Q: The target is a pyridoxamine 5'-phosphate oxidase N-terminal domain-containing protein: MPELAEAEARRRFTAARVARLATVDEAGRPHQVPVVCVTVSAEGTGAADRIVTAVDHKPKTTARLKRLRNIAAHPAVCLLADAYDEDWDHLWWVRADGEASVLTPGAADPAVRQAHARAVGLLCAKYPQYRDDPPAGPVIAVTVRRWSGWQARAEPSGRRTPCTPVVPETHEE

The starting design is a 67-residue minibinder: NEDEFAGFTREERKITFLYMAMALLKLSGSFDAEKMAKELGLTPEEAKELLAEARQAQKKADAADNQ

Backbone model:
Amino acid sequence: MPELAEAEARRRFTAARVARLATVDEAGRPHQVPVVCVTVSAEGTGAADRIVTAVDHKPKTTARLKRLRNIAAHPAVCLLADAYDEDWDHLWWVRADGEASVLTPGAADPAVRQAHARAVGLLCAKYPQYRDDPPAGPVIAVTVRRWSGWQARAEPSGRRTPCTPVVPETHEE
Amino acid sequence: NEDEFAGFTREERKITFLYMAMALLKLSGSFDAEKMAKELGLTPEEAKELLAEARQAQKKADAADNQ
């Protein structure tokens, strides 16, 4: 199975419009939800790459609290983006493995408030749907430890039209 | 070296600044706009214009909420 280079996996994940976020509850059971997200590259700085995703723009909901409890108990998370095509030679997936933290909008620490606001700005830039009603709730920030990926057939770099990932279009409620 | 915002157009970087500023104005009212602009690759002049736009947008939102 052809393995994608980490830089290519990062590039494809960064271009993806939707991904699936995997978290683990207190009992070790997996949970997975579709998310929209922004990748912030730290290439050339020595810092880890980061991925940010908003949890429901309303401050408190039962579903939102589940993800936040999972991350508090087990910060290790994974995000997956993929592409389905009827020509199976064009299939691929990319994955980010990392550790999540929660940025709250009302945090006492000004640095956390600024990180939250930056994530809101990035999400509004990538997703016009947020501009009329910007995320007002917590942001999950993932420090990426590893990029990995796979493709069904090796493709020459820069000579192929990128595939759009095949992922559900609905947000978790 | 690729810019950490390589996937963002200049317009998207401006939008990022605008909505970041609106969020900070709503939550704290205090932040370093010059540092924000530098991180996003914007000039101080662009930052001043975008901050003015963020303040105006927040005033309109506040007025609508009070109706």

Where do they meet?

A: The binder's first helix lies along a helical stretch of the target, from about Gln114 to Arg131, and the loop before it reaches toward the target's strand residues Val38 and Val40. All structures and outcomes here are computed, not measured, and real binding may differ.

Q: Binder Ala23, in the first helix, rests against target Ala117. Does A23S affect binding?

A: It seems to: predicted binding improves, making this the current lead. Serine is small enough to keep the same contact, but no new interaction explains the gain.

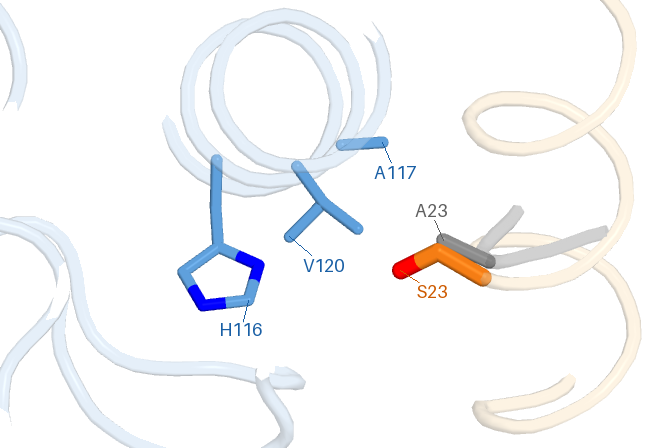
A23S near target His116, Ala117 and Val120, with the old side chain gray, the new one orange and target residues blue. Only one of the repeated predictions is pictured each time, with dashes for its possible hydrogen bonds; only those that persist from model to model count as bonds in the text.

Q: In that helix, Glu12 grazes target Ala125, and Ile15 packs against Ala125 and Arg131. True or false: E12Q with I15S makes a weaker binder.

A: True, it is predicted to be much weaker, with no reliable pose. Losing isoleucine's nonpolar bulk is a plausible cause, though the two changes can't be separated.

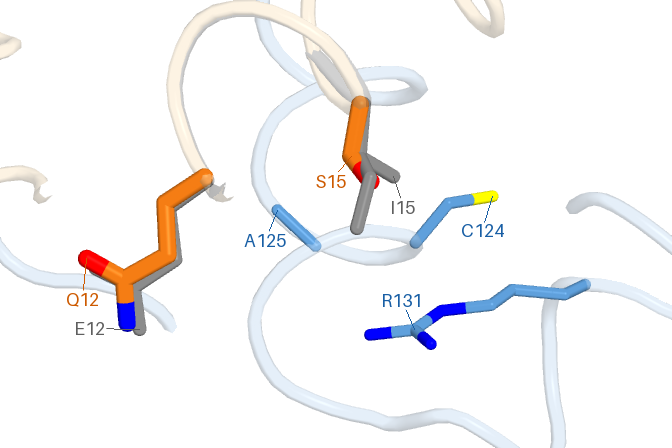
E12Q and I15S, laid onto the earlier design's pose, near target Cys124, Ala125 and Arg131.

Q: Leu27, in the binder loop after that helix, touches target Pro105. Is L27G an improvement or a liability?

A: A predicted improvement, and it joins the current lead. Glycine makes no lasting target contact, so the benefit may come from a backbone that turns more freely.

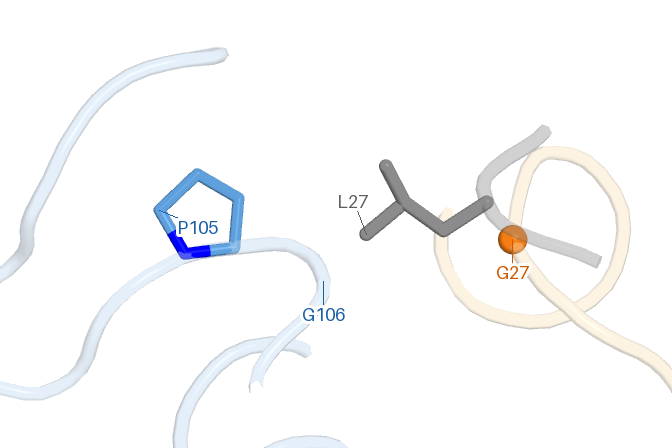
L27G near target Pro105 and Gly106.

Q: Binder Tyr19 packs against target Cys124, Arg131 and Pro134, and hydrogen-bonds to the Arg131 backbone. Which binds more tightly, the Y19W variant or the current lead?

A: The current lead, by prediction. Tryptophan keeps the same partners and a backbone hydrogen bond, so the contacts don't explain the drop. Its larger ring may fit less comfortably.

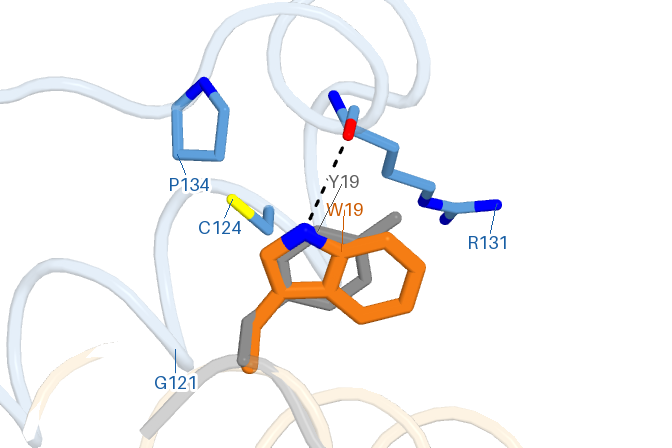
Y19W among target Gly121, Cys124, Arg131 and Pro134.

Q: Binder Ser28, in the loop, brushes target Arg113, while Leu40, in the second helix, has no steady target contact. Does S28P with L40R give the target a stronger partner?

A: Yes, a stronger one in the prediction, and both changes are carried forward. Pro28 packs against Arg113, and binder Phe8 gains contact with target Ala125. The new Arg40 sits near target Arg118, where like charges would ordinarily repel. Proline may steady the loop, but neither change can be credited alone.

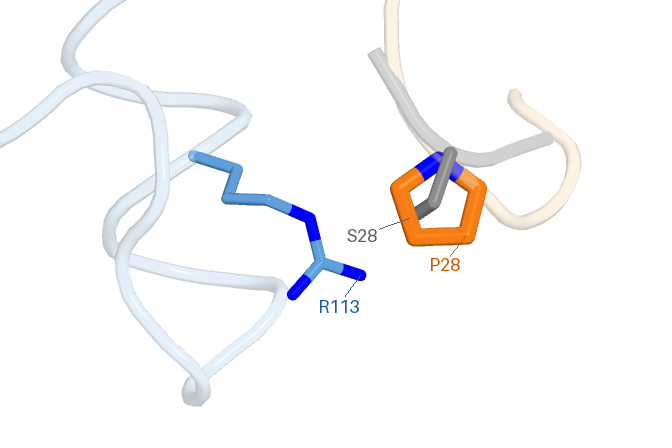
S28P beside target Arg113.

Q: Phe8, in the binder's opening loop, contacts target Leu122 and Ala125. Thr16, in the first helix, sits against target Gly121 and Leu122. Tell me whether F8W with T16V affects binding.

A: It seems to: predicted binding weakens sharply. Both keep their partners and Trp8 also reaches target Val38, but binder Ile15 loses its contact with target Cys124. The bigger ring may nudge the helix, or the threonine hydroxyl may matter.

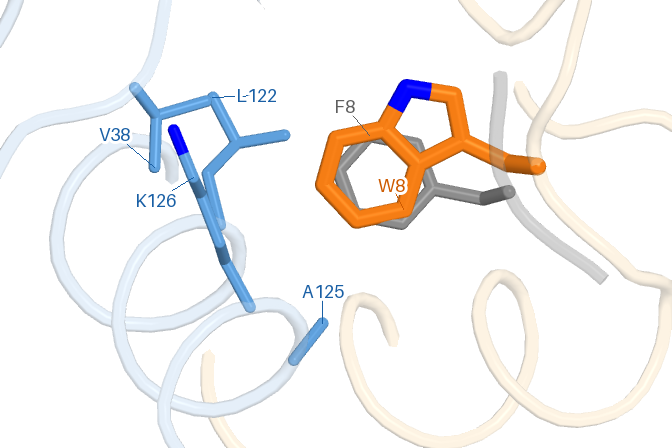
F8W near target Val38, Leu122, Ala125 and Lys126.

Q: Binder Glu4 packs against target Val40 and forms a salt bridge with Arg118, while Tyr19 holds the patch around Arg131. True or false: E4V with Y19R weakens binding.

A: True, the predicted loss is large, and no dependable pose emerges. The pair removes an acid that complements Arg118 and swaps an aromatic ring for a positive charge near Arg131. Either could be costly.

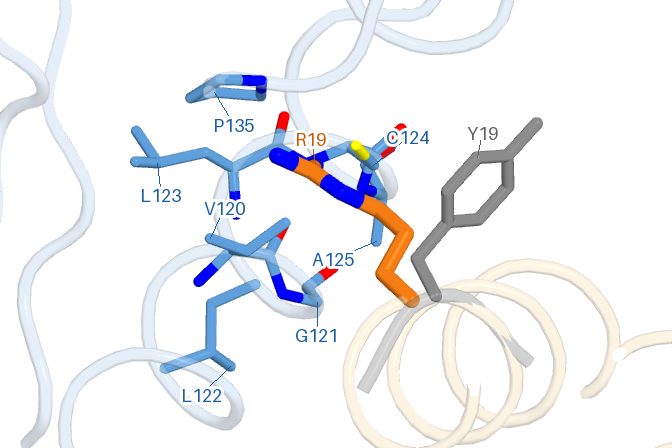
Y19R, laid onto the earlier design's pose, near target Val120 through Ala125 and Pro135.

Q: Does F8G, which removes the binder ring lying on target Leu122 and Ala125, help or hurt?

A: It is predicted to hurt. Gly8 has no stable contact, and the pose shifts. Binder Leu24 picks up target Gln114, but Glu4 loses target Val40 and Arg118, and Phe5 loses target Leu122. The ring probably anchors the whole opening loop.

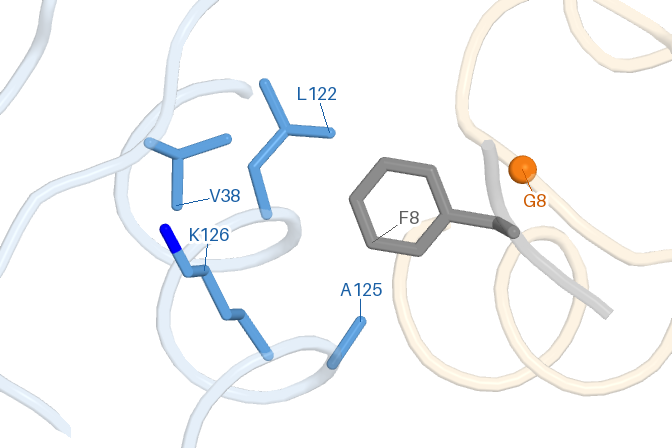
F8G near target Val38, Leu122, Ala125 and Lys126.

Q: Met20, in the binder's first helix, lies across target Gln114, Ala117 and Arg118. How does the M20L variant compare with the current lead?

A: The current lead is expected to bind far more tightly. Leucine keeps Ala117 and Arg118 but misses Gln114. Binder Phe8 gains target Val38, while Ser23 and Leu24 come off Ala117 and Pro28 off target Arg113. A branched side chain may fit poorly where flexible methionine lets the helix settle.

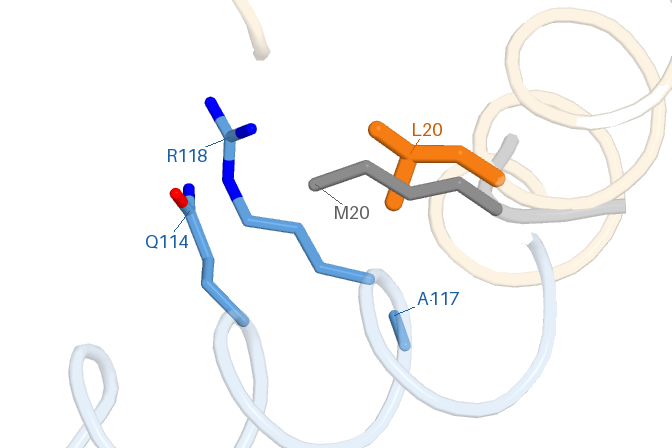
M20L beside target Gln114, Ala117 and Arg118.

Q: Binder Pro28 rests on target Arg113. Does P28N make a stronger partner?

A: No, an equivalent one by prediction, so proline stays. Asparagine has no steady target contact, but the backbone of binder Ser30 gains a hydrogen bond to target Gln114. That may compensate, or the Arg113 contact may count for little.

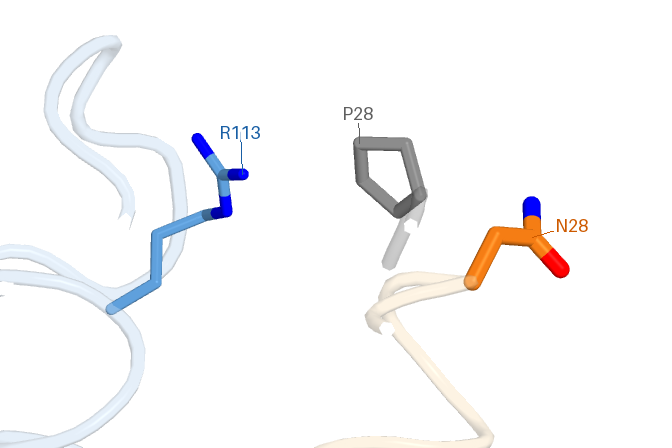
P28N beside target Arg113.

Q: Does F8Y, adding a hydroxyl to the binder ring on target Leu122 and Ala125, affect binding?

A: It doesn't appear to in the model, and Phe8 is retained. Tyrosine loses Ala125 but stays on Leu122, suggesting that a ring of this size against the leucine is what counts.

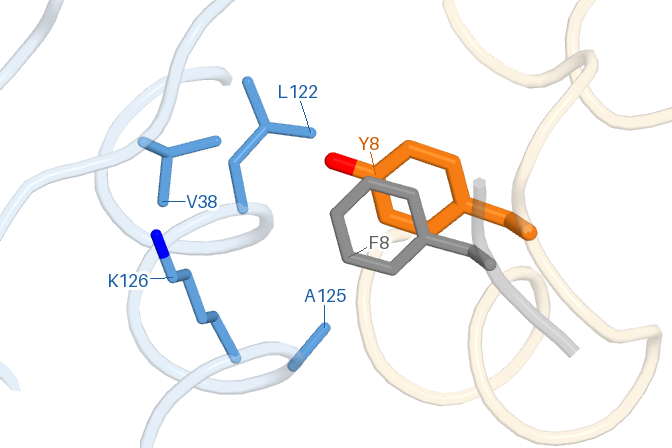
F8Y near target Val38, Leu122, Ala125 and Lys126.

Q: Asp3, in the binder's opening loop, has no regular target contact. True or false: D3R weakens binding.

A: False; predicted binding barely shifts, and the current lead stands. Arginine touches target Glu43, but a contact so near a flexible chain end probably adds little.

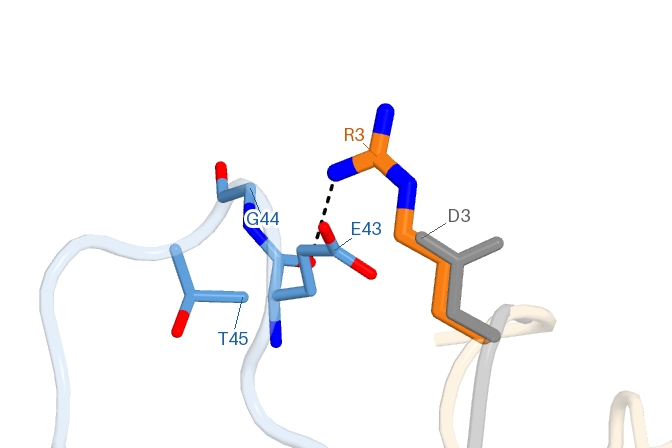
D3R near target Glu43, Gly44 and Thr45.

Q: Binder Ile15 sits against target Cys124, Ala125 and Arg131. Is I15D an improvement or a liability?

A: A serious liability, the model predicts. Aspartate keeps Ala125 and forms a salt bridge with Arg131, but it loses Cys124, and binder Tyr19 loses its hydrogen bond to the Arg131 backbone. Charge pairing apparently can't replace nonpolar packing here, which also fits the variant containing I15S.

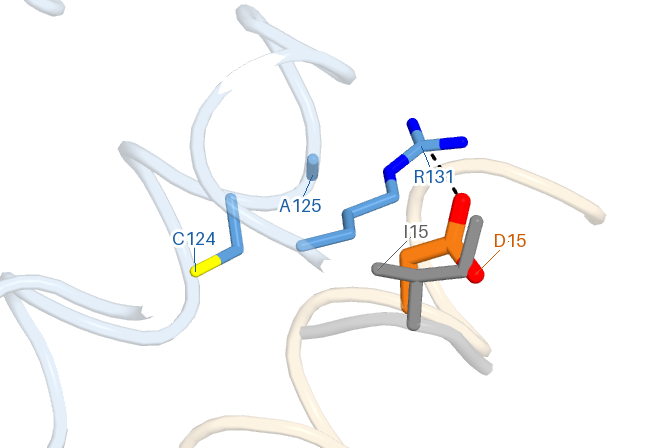
I15D beside target Cys124, Ala125 and Arg131.

Q: Binder Glu12 skims target Ala125, and Pro28 touches target Arg113. Which binds more tightly, the variant with E12R and P28L or the current lead?

A: The current lead, by a wide predicted margin; the variant finds no convincing pose. Since position 28 tolerates asparagine, the charge reversal on a binder facing several arginines is a suspect, but leucine could also be responsible.

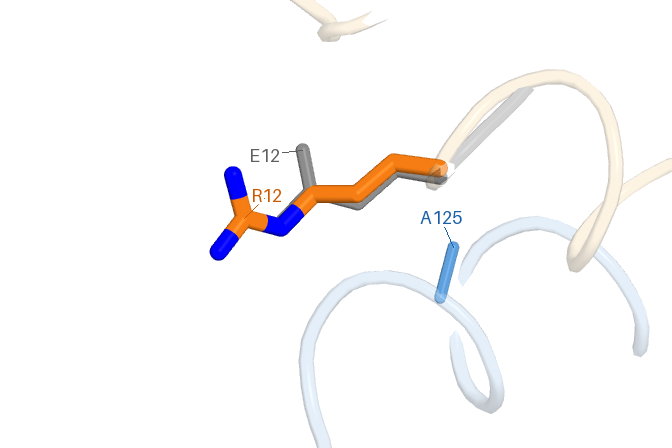
E12R, laid onto the earlier design's pose, near target Ala125.

Q: In the binder's second helix, Glu39 forms a salt bridge with target Arg118, and Arg40 lies close to that same positive charge. Does E39S with R40I make a stronger partner?

A: No, a weaker one is predicted. Ser39 hydrogen-bonds to Arg118, Ile40 just grazes it, and binder Phe5 now packs against it. Meanwhile Phe8 loses target Ala125 and Ile15 loses target Cys124. Giving up the salt bridge may outweigh any relief from repulsion, though neither change is isolated.

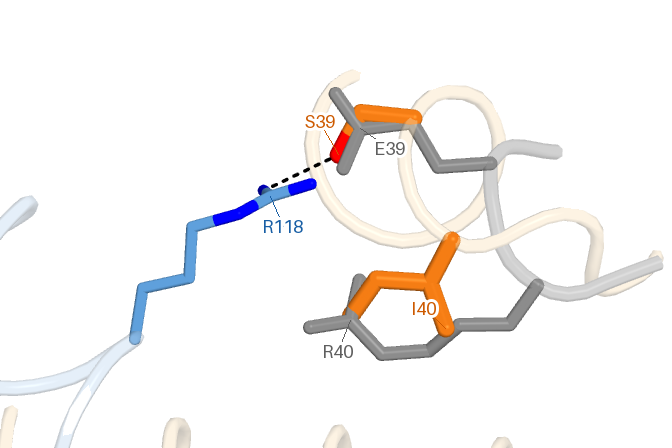
E39S and R40I beside target Arg118.

Q: Tell me whether M20Y, replacing the binder methionine that spans target Gln114, Ala117 and Arg118, affects binding.

A: It seems to: predicted binding falls steeply. Like leucine, tyrosine keeps Ala117 and Arg118 but loses Gln114, which binder Leu24 now touches. Both results suggest that this spot needs a slender, flexible side chain.

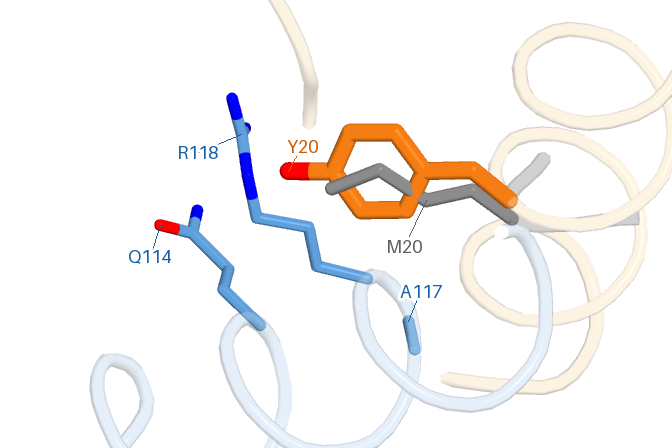
M20Y beside target Gln114, Ala117 and Arg118.

Q: Binder Glu4 engages target Val40 and Arg118, and Glu12 only brushes target Ala125. True or false: E4L with E12A weakens binding.

A: True, and greatly, according to the prediction. Leu4 only grazes target Val40, Ser41 and Arg118, and the salt bridge is gone. Ala12 still brushes Ala125. The lost bridge is the visible explanation, but removing negative charge at position 12 could contribute too.

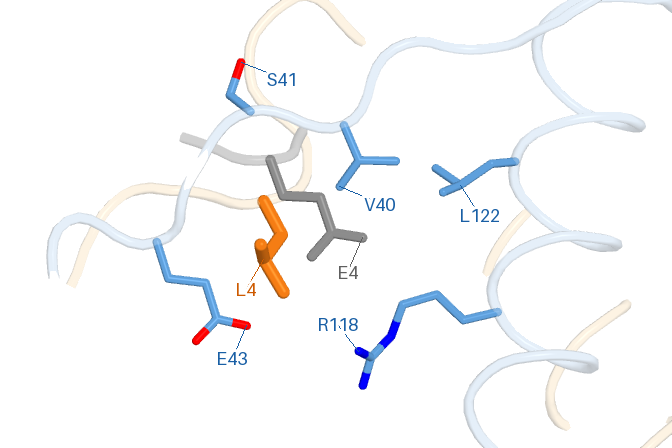
E4L near target Val40, Ser41, Glu43, Arg118 and Leu122.

Q: Which design is best overall?

A: The one carrying A23S, L27G, S28P and L40R. It has a confidently modelled interface and is predicted to bind far better than the start: NEDEFAGFTREERKITFLYMAMSLLKGPGSFDAEKMAKERGLTPEEAKELLAEARQAQKKADAADNQ

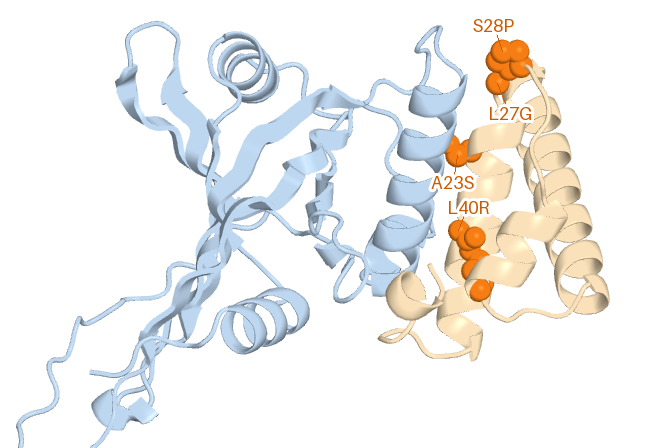
The whole final complex, with the target pale blue, the binder pale orange and side chains that differ from the start as orange spheres.

Q: What does this target want from a binder?

A: The predictions favor closely fitted packing along the target's helical stretch. On the binder, that means nonpolar Ile15 against Cys124, Ala125 and Arg131, Tyr19 hydrogen-bonded to the Arg131 backbone, and flexible Met20 across Gln114, Ala117 and Arg118. Phenylalanine or tyrosine at position 8 covers target Leu122, alongside binder Phe5 and Thr16.

They also favor keeping binder Glu4 and Glu39 paired with target Arg118, and retaining Glu12, although these acids are only ever changed together with another residue. Toward the edge of the interface, serine at 23 and glycine at 27 are preferred. Pro28 and Arg40 help as a pair, and asparagine serves equally well at 28.

The changes to avoid, by these predictions, are aspartate at 15, tryptophan at 19, leucine or tyrosine at 20, and loss of the ring at 8. A new salt bridge or a larger side chain is no gain if it unsettles the neighboring contacts.